User: The target is a lipocalin/cytosolic fatty-acid binding domain-containing protein from Ixodidae.

Target sequence: MAALVAFTFSAATFLTLSGALGQKVILMENFDPAQVEGMWYVVQRTASLYNDSAGCTTYNAKHKDGAIYEVEVDYMGKSNAMVKKMLRVVEDSDHPAQFYFADQDKRRVAVSFLGTDYKNWNVAYGYVFEGVPVYGVSSRTPVLDPKYLEEANEILKKNEVYGTMEICQPRQVK

Starting minibinder: MTRRERLKELLKLMVKRYSREEIVEQFPYLIDIYALFGGGLTDTDSDDDEAAIEQMKAVLDEVLA

In silico complex, binder last:
Amino acid sequence: MAALVAFTFSAATFLTLSGALGQKVILMENFDPAQVEGMWYVVQRTASLYNDSAGCTTYNAKHKDGAIYEVEVDYMGKSNAMVKKMLRVVEDSDHPAQFYFADQDKRRVAVSFLGTDYKNWNVAYGYVFEGVPVYGVSSRTPVLDPKYLEEANEILKKNEVYGTMEICQPRQVK
Amino acid sequence: MTRRERLKELLKLMVKRYSREEIVEQFPYLIDIYALFGGGLTDTDSDDDEAAIEQMKAVLDEVLA
Repeated sequence: MAALVAFTFSAATFLTLSGALGQKVILMENFDPAQVEGMWYVVQRTASLYNDSAGCTTYNAKHKDGAIYEVEVDYMGKSNAMVKKMLRVVEDSDHPAQFYFADQDKRRVAVSFLGTDYKNWNVAYGYVFEGVPVYGVSSRTPVLDPKYLEEANEILKKNEVYGTMEICQPRQVK
Repeated sequence: MTRRERLKELLKLMVKRYSREEIVEQFPYLIDIYALFGGGLTDTDSDDDEAAIEQMKAVLDEVLA
């Protein structure tokens, strides 16, 4: 039974998806995974789990088969070497804005979209066991226009994200 | 605070509710989610998950000692 709210706007739909994994976040309604495919730059993220100024993560999501997406992630390792990692995630059939890692038996780690305009920004929530979430703001471009960053930050505020967020700037050296 | 110290703090939270085996089972996915959100959990700079997992097990065993 789908929550059909295409023309009733997000407010009512907004409330129906809260707490899908028992976390207290508000999942985006009417999420279309096809429109989040392609390249993203992580421009802002939770600071509490990282100590260094490692370079910005980028990821490129591609539909593979059925509900499976492959995500190529490039991130800076400890020795300043770029690390490339291929992930496989599966869309939750009951909560399209939520993805689990393939072969995950207990579903203790998930990624959920809290909001996006598809073309410029997204806000994602990383569920890491009960009570240890991470948050990220991603951009289609290496630097996100401040007005879009403000829109993304409003989503974080609605979800009571009050901790320190690090802004990640890409290197400008060629 | 180092990546090792941050991992230790994370594992201290997890051991309150989960067994060693339950936590270790999820290490591959923990590596993946932290890579996705902006960096690794360990001192390895490769996509060699076996090395990262062994480092994470060592930290977990310190927490459990």

Structures and outcomes alike are computed, not measured, with each effect resting on how a predicted interface is rated.

The first trial gives the binder phenylalanine in place of Leu10 and asparagine in place of Asp47. Leu10 grazes target Val132, and Asp47 grazes target Val83 and Lys84. What happens?

Expert: Predicted binding is essentially unchanged, so the starting sequence remains the working design. Phe10 rests on target Val132 and Asn47 hydrogen-bonds to the target's Lys84 backbone, without evident benefit.

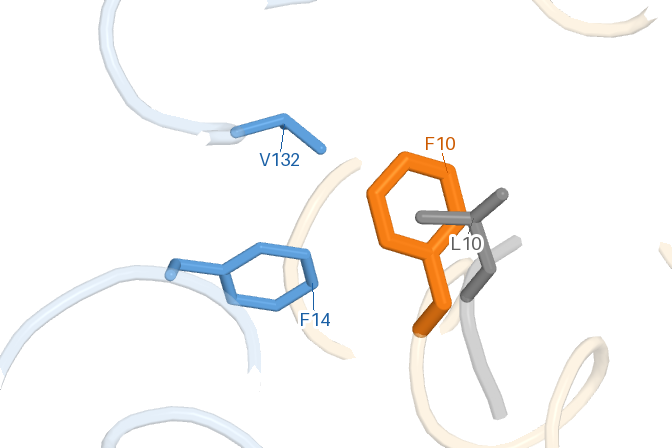
Phenylalanine in place of Leu10 near target Phe14 and Val132, with the old side chain gray, the new orange and target residues blue. Each close-up shows one of several predicted models, with close polar atoms joined by dashes; the text counts only contacts that most of the models share.

User: What about histidine in place of Ile33 and tyrosine in place of Asp49? Ile33, in helix 2, contacts target Phe101, Val109, Val111, Gly126 and Val128; Asp49 forms a salt bridge with target Lys85.

Expert: The calculation has no real preference, and neither change is kept. The binder shifts, with His33 hydrogen-bonding to the target's Tyr127 backbone and Tyr49 to its Lys85, perhaps offsetting lost contacts.

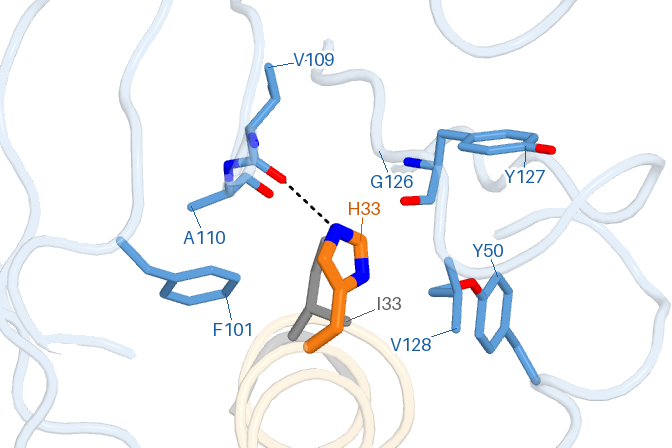
Histidine in place of Ile33, near target Phe101 and Tyr127.

User: And proline in place of Leu36, which touches target Tyr59, with glycine in place of Asp43, a loop residue brushing target Lys78?

Expert: The pair is strongly disfavored by the calculation. No reliable complex is predicted, possibly because proline disrupts helix 2.

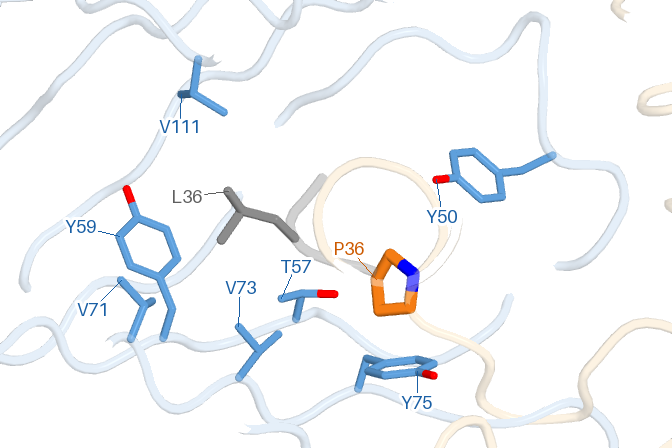
Proline in place of Leu36, overlaid on the earlier pose near target Tyr59 and Tyr75.

User: Next comes glutamate in place of Tyr34, which contacts target Leu49, Val128 and Val134, and phenylalanine in place of Leu36, beside target Tyr59.

Expert: They are about level by the score and are not kept. Glu34 only skims target Tyr50, while Phe36 reaches target Val71, Leu87 and Val111, so a loss and a gain may cancel.

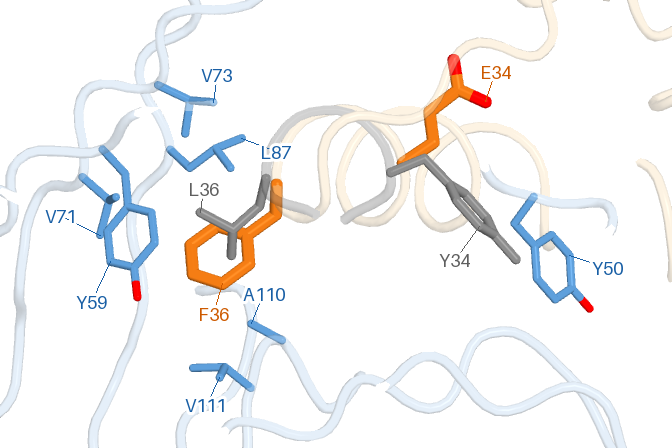
Phenylalanine in place of Leu36 and glutamate in place of Tyr34, near target Tyr50, Val71 and Leu87.

User: What of aspartate in place of Leu10 and asparagine in place of Glu22? The old residues lightly touch target Val132 and Arg108, respectively.

Expert: Predicted binding hardly moves, and the working design stands. Asp10 grazes target Leu49 and Asn22 has no consistent partner, suggesting both positions are peripheral.

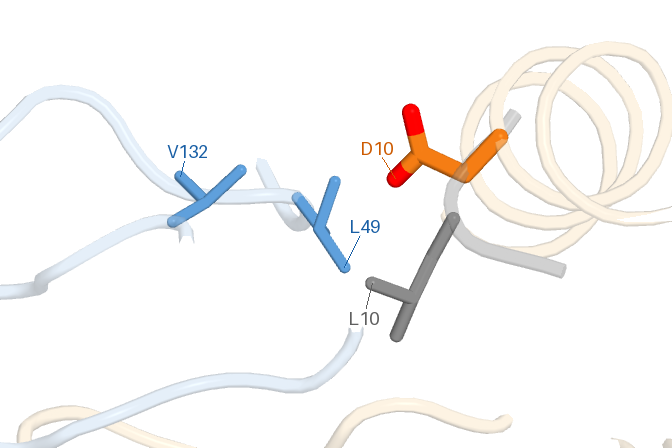
Aspartate in place of Leu10, near target Leu49 and Val132.

User: How about glycine in place of Gln26 and leucine in place of Ile33? Gln26 lies against target Arg108 and Phe129, and Ile33 in the target's hydrophobic patch around Phe101.

Expert: Predicted binding is improved, and both changes enter the working design. Leu33 exchanges target Val109 and Val111 for Ala110, Tyr127 and Val134, while Gly26 makes little contact. Leucine's shape may suit the patch better, though this trial cannot separate the two changes.

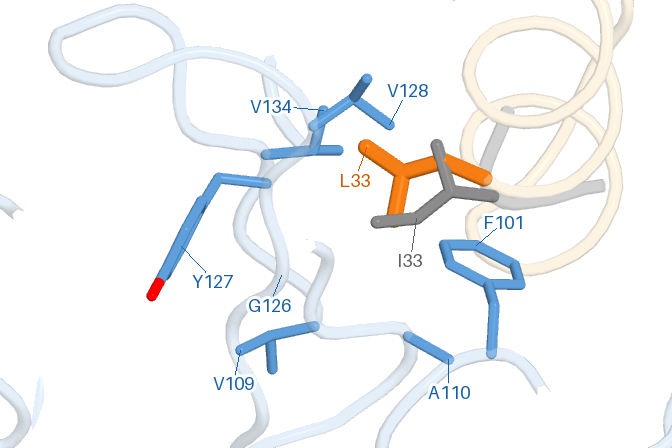
Leucine in place of Ile33, near target Phe101, Ala110, Tyr127 and Val134.

User: Now take valine in place of Met14, which meets target Phe129 from helix 1, and proline in place of Gly40, a loop residue skimming target Leu49, Asn51 and Tyr75.

Expert: This variant is superior by the score and becomes the working design. Val14 keeps target Phe129, which binder Ile23 now also contacts, and Pro40 settles against target Tyr75. Proline may stiffen the loop while covering that ring, but either change could be responsible.

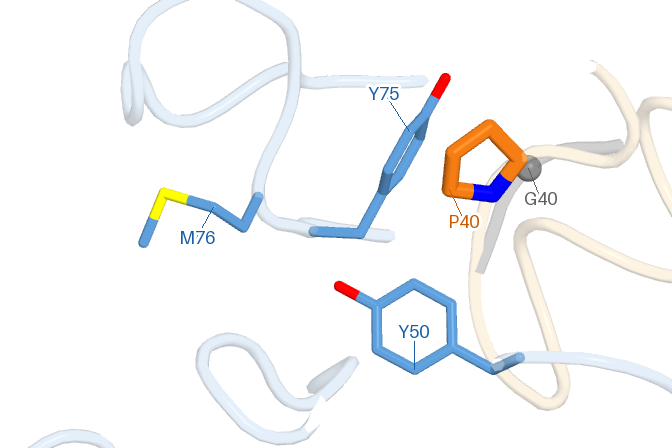
Proline in place of Gly40, near target Tyr50 and Tyr75.

User: What follows from tyrosine in place of both Leu30 and Phe37? Leu30 touches target Val128 and Phe129; Phe37 lies on the target's strands at Ala124 to Gly126 and Val134 to Gly136.

Expert: Predicted binding is greatly reduced. Tyr30 keeps the same partners, and Tyr37 adds hydrogen bonds to the target backbone at Ala110 and Tyr125. The contacts do not explain the drop, though burying a hydroxyl may be costly.

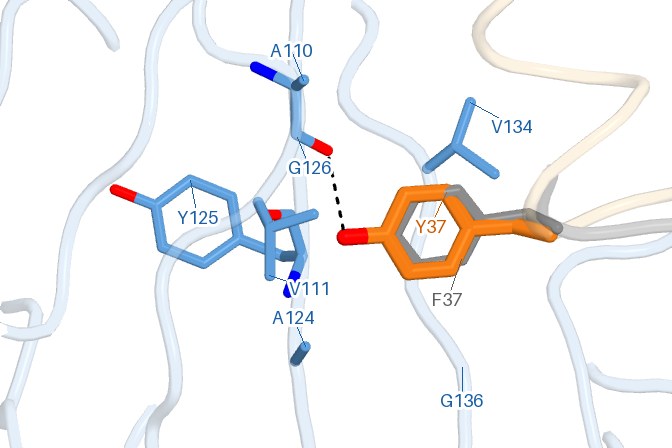
Tyrosine in place of Phe37, near target Ala110 and Tyr125.

User: And isoleucine in place of both Gly26, which brushes target Arg108, Val128 and Phe129, and Phe37, on those same strands?

Expert: The result is far inferior by the score. Ile26 gains packing, but Ile37 retains only target Ala124 and Val134, probably covering the strands less well than a flat ring.

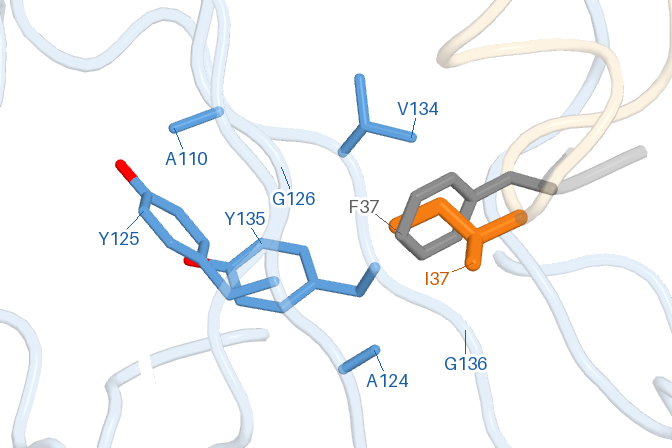
Isoleucine in place of Phe37, near target Ala124 and Val134.

User: Consider phenylalanine in place of Arg6, which touches target Ser48, and isoleucine in place of Leu33, whose target partners include Phe101 and Ala110.

Expert: The calculation disfavors them. Phe6 meets target Ala11 and Leu49, while Ile33 loses target Phe101 and Ala110, which may loosen the central packing.

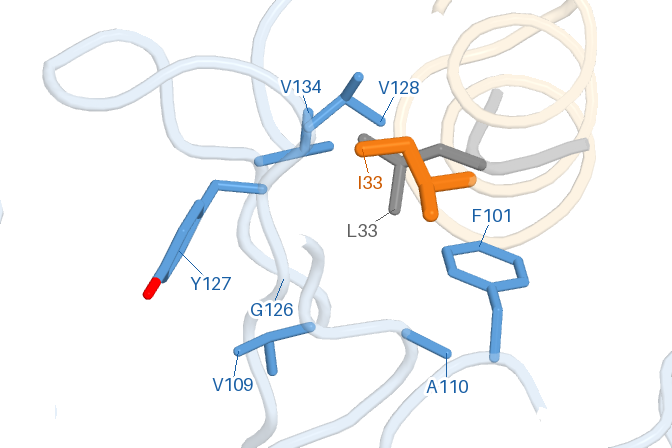
Isoleucine in place of Leu33, near target Phe101 and Ala110.

User: What about glutamine in place of Tyr29 and tryptophan in place of Leu36? Tyr29 contacts target Phe101, Arg108 and Val128; Leu36 contacts target Tyr59, Leu87 and Val111.

Expert: Predicted binding is about the same, so neither is adopted. Gln29 hydrogen-bonds to target Arg108, and Trp36 adds target Val71, Val73 and Ala110. That pocket apparently accepts bulk without needing it.

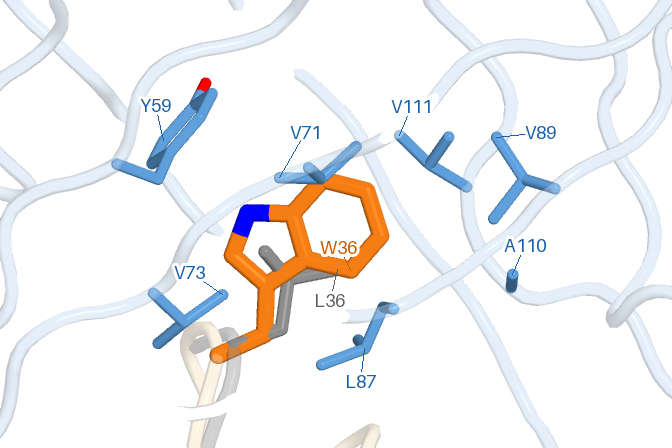
Tryptophan in place of Leu36, near target Tyr59, Val71 and Val73.

User: Next is methionine in place of Glu22, which skims target Arg108 and Phe129, with lysine in place of Phe37, packed around target Gly126 and Gly136.

Expert: This is heavily disfavored by the calculation, and the binder cannot be placed with confidence. A charge in Phe37's nonpolar site is a plausible cause.

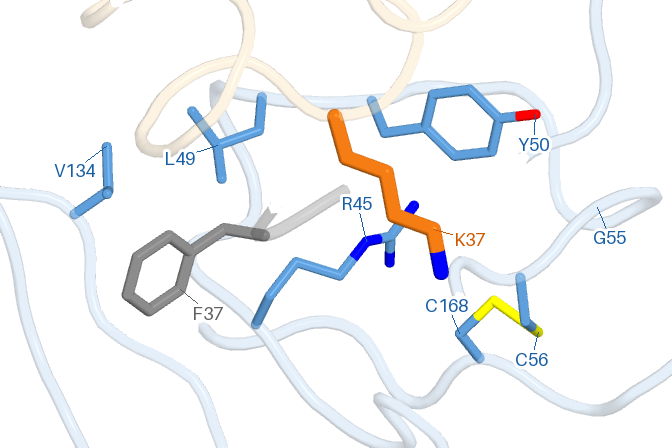
Lysine in place of Phe37, overlaid on the earlier pose near target Arg45 and Val134.

User: And serine in place of Ile23, which touches target Phe129, with lysine in place of Ala35? Ala35 sits against target Tyr75 and Lys85, its backbone hydrogen-bonded to target Thr57.

Expert: Predicted binding is sharply reduced, with no dependable pose to inspect. Lysine may crowd the site and repel target Lys85, or serine may remove useful hydrophobic support.

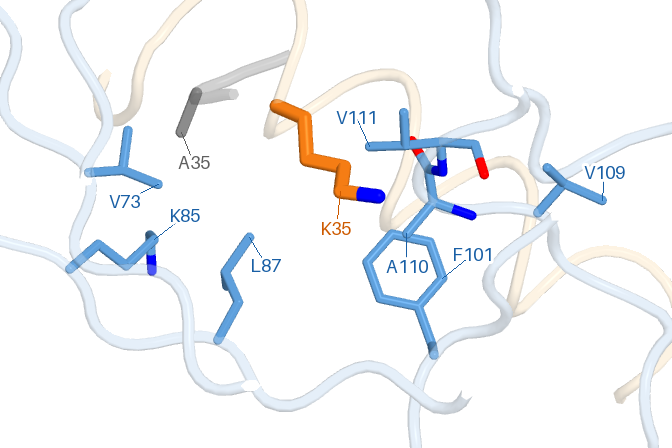
Lysine in place of Ala35, overlaid on the earlier pose near target Lys85 and Leu87.

User: How does glutamate in place of Leu10, now against target Val132, fare with serine in place of Phe37, on the target's strands?

Expert: The pair is inferior by the score. Glu10 keeps target Val132, while Ser37 makes a backbone hydrogen bond to target Arg45 but gives up the ring's packing, the likelier cause.

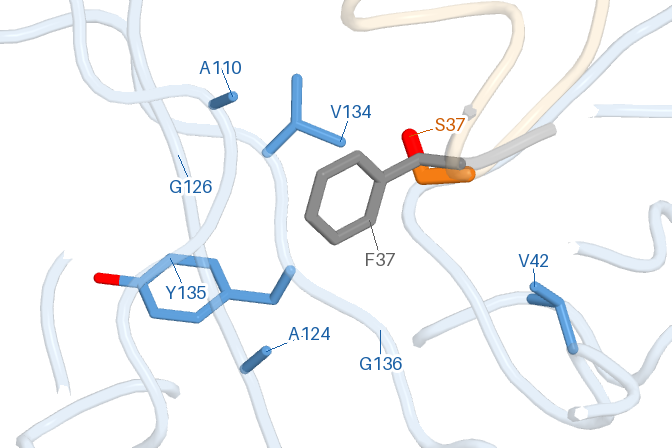
Serine in place of Phe37, near target Ala124, Gly126 and Val134.

User: What of glutamine in place of Arg3, which grazes target Tyr50 and Asp52, and alanine in place of Arg6, beside target Ser48?

Expert: Predicted binding is effectively unchanged, and the working design stays. Both new residues contact target Leu49, and Gln3 also target Tyr50, so these arginines seem dispensable.

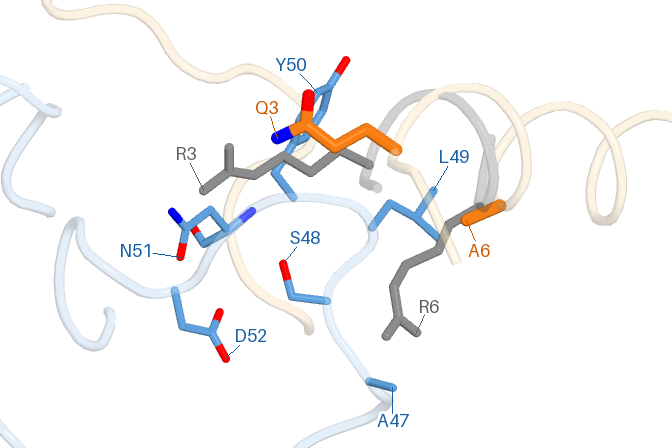
Alanine in place of Arg6 and glutamine in place of Arg3, near target Ser48, Leu49 and Tyr50.

User: Now comes aspartate in place of Glu25, which brushes target Arg108, and arginine in place of Leu33, in the target's Phe101 patch.

Expert: The calculation strongly disfavors this pair. Asp25 forms a salt bridge with target Arg108, and Arg33 hydrogen-bonds to the target's Ala110 backbone but loses Phe101 and Tyr127. Burying its charge probably outweighs those gains.

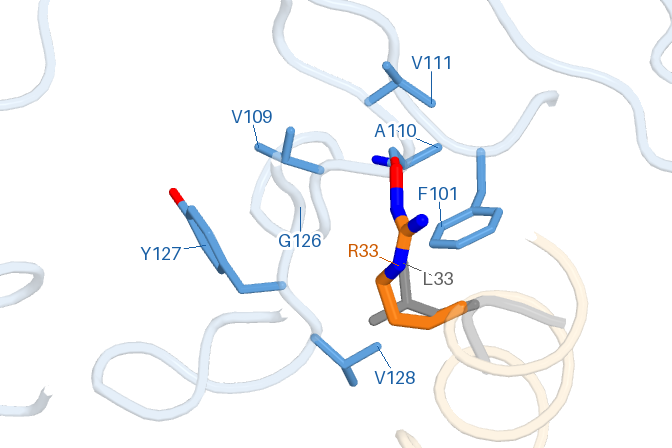
Arginine in place of Leu33, near target Phe101 and Ala110.

User: And lysine in place of Arg17, salt-bridged to target Glu130, with glutamate in place of Tyr29, against target Phe101, Arg108 and Val128?

Expert: It is roughly a tie by the score, so neither is kept. Lys17 preserves the bridge, and Glu29 forms another with target Arg108, perhaps compensating for the lost ring.

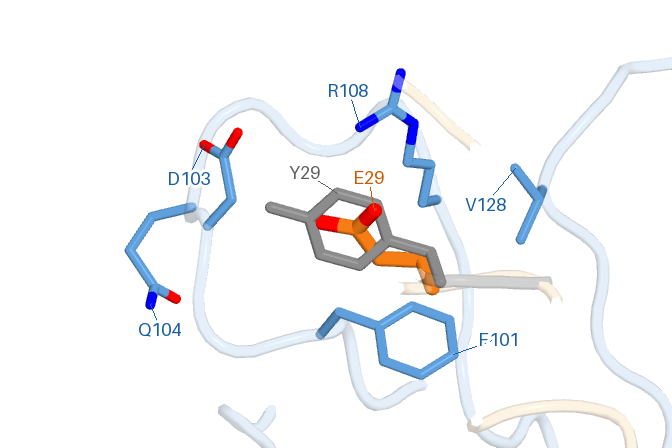
Glutamate in place of Tyr29, near target Phe101 and Arg108.

User: What about histidine in place of Arg6, beside target Ser48, and isoleucine in place of Leu33, in the target's Phe101 patch?

Expert: Predicted binding is reduced. His6 meets target Leu49, and Ile33 loses target Phe101, Ala110 and Val128. Both returns to isoleucine fare worse while alanine at position 6 is tolerated, which points to position 33 without isolating it.

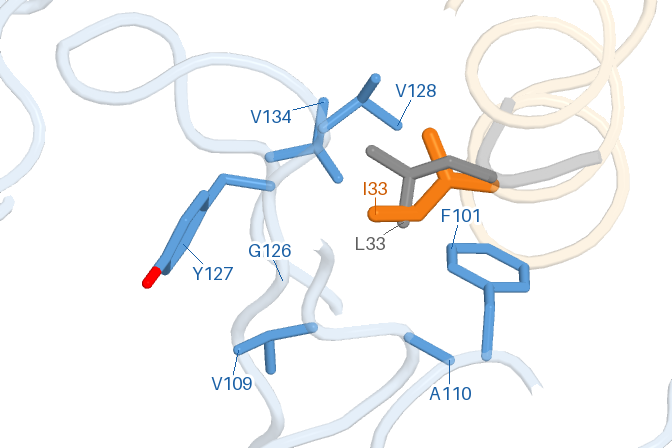
Isoleucine in place of Leu33, near target Phe101, Ala110 and Val128.

User: Which design is best overall, and what does this target want?

Expert: The working design with Val14, Gly26, Leu33 and Pro40 is far superior to the start by the score, and its interface is confidently predicted.

Final sequence: MTRRERLKELLKLVVKRYSREEIVEGFPYLIDLYALFGGPLTDTDSDDDEAAIEQMKAVLDEVLA

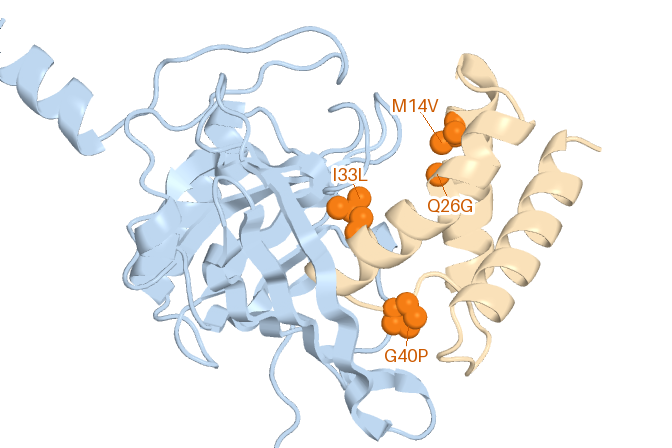
The final complex, with the target pale blue, the binder pale orange and side chains that differ from the start as orange spheres.

The predictions favor a binder whose second helix lays nonpolar side chains on the target's strands: phenylalanine at 37 over target Gly126 and Gly136, and leucine at 33 by target Phe101 and Ala110. Binder position 36 accepts leucine or a larger aromatic, while 35 probably needs to stay small. Around this core, binder Val14, Ile23 and Leu30 gather on target Phe129, and Pro40 covers target Tyr75. Salt bridges join binder Asp32 and Asp49 to target Lys85, and binder Arg17 to target Glu130. Binder positions 3, 10 and 29 appear permissive.

As far as paired changes can show, the predictions argue against proline at 36, positive charge at 33, 35 or 37, and replacing Phe37, even with tyrosine. New polar contacts do not appear to make up for disturbing that hydrophobic core.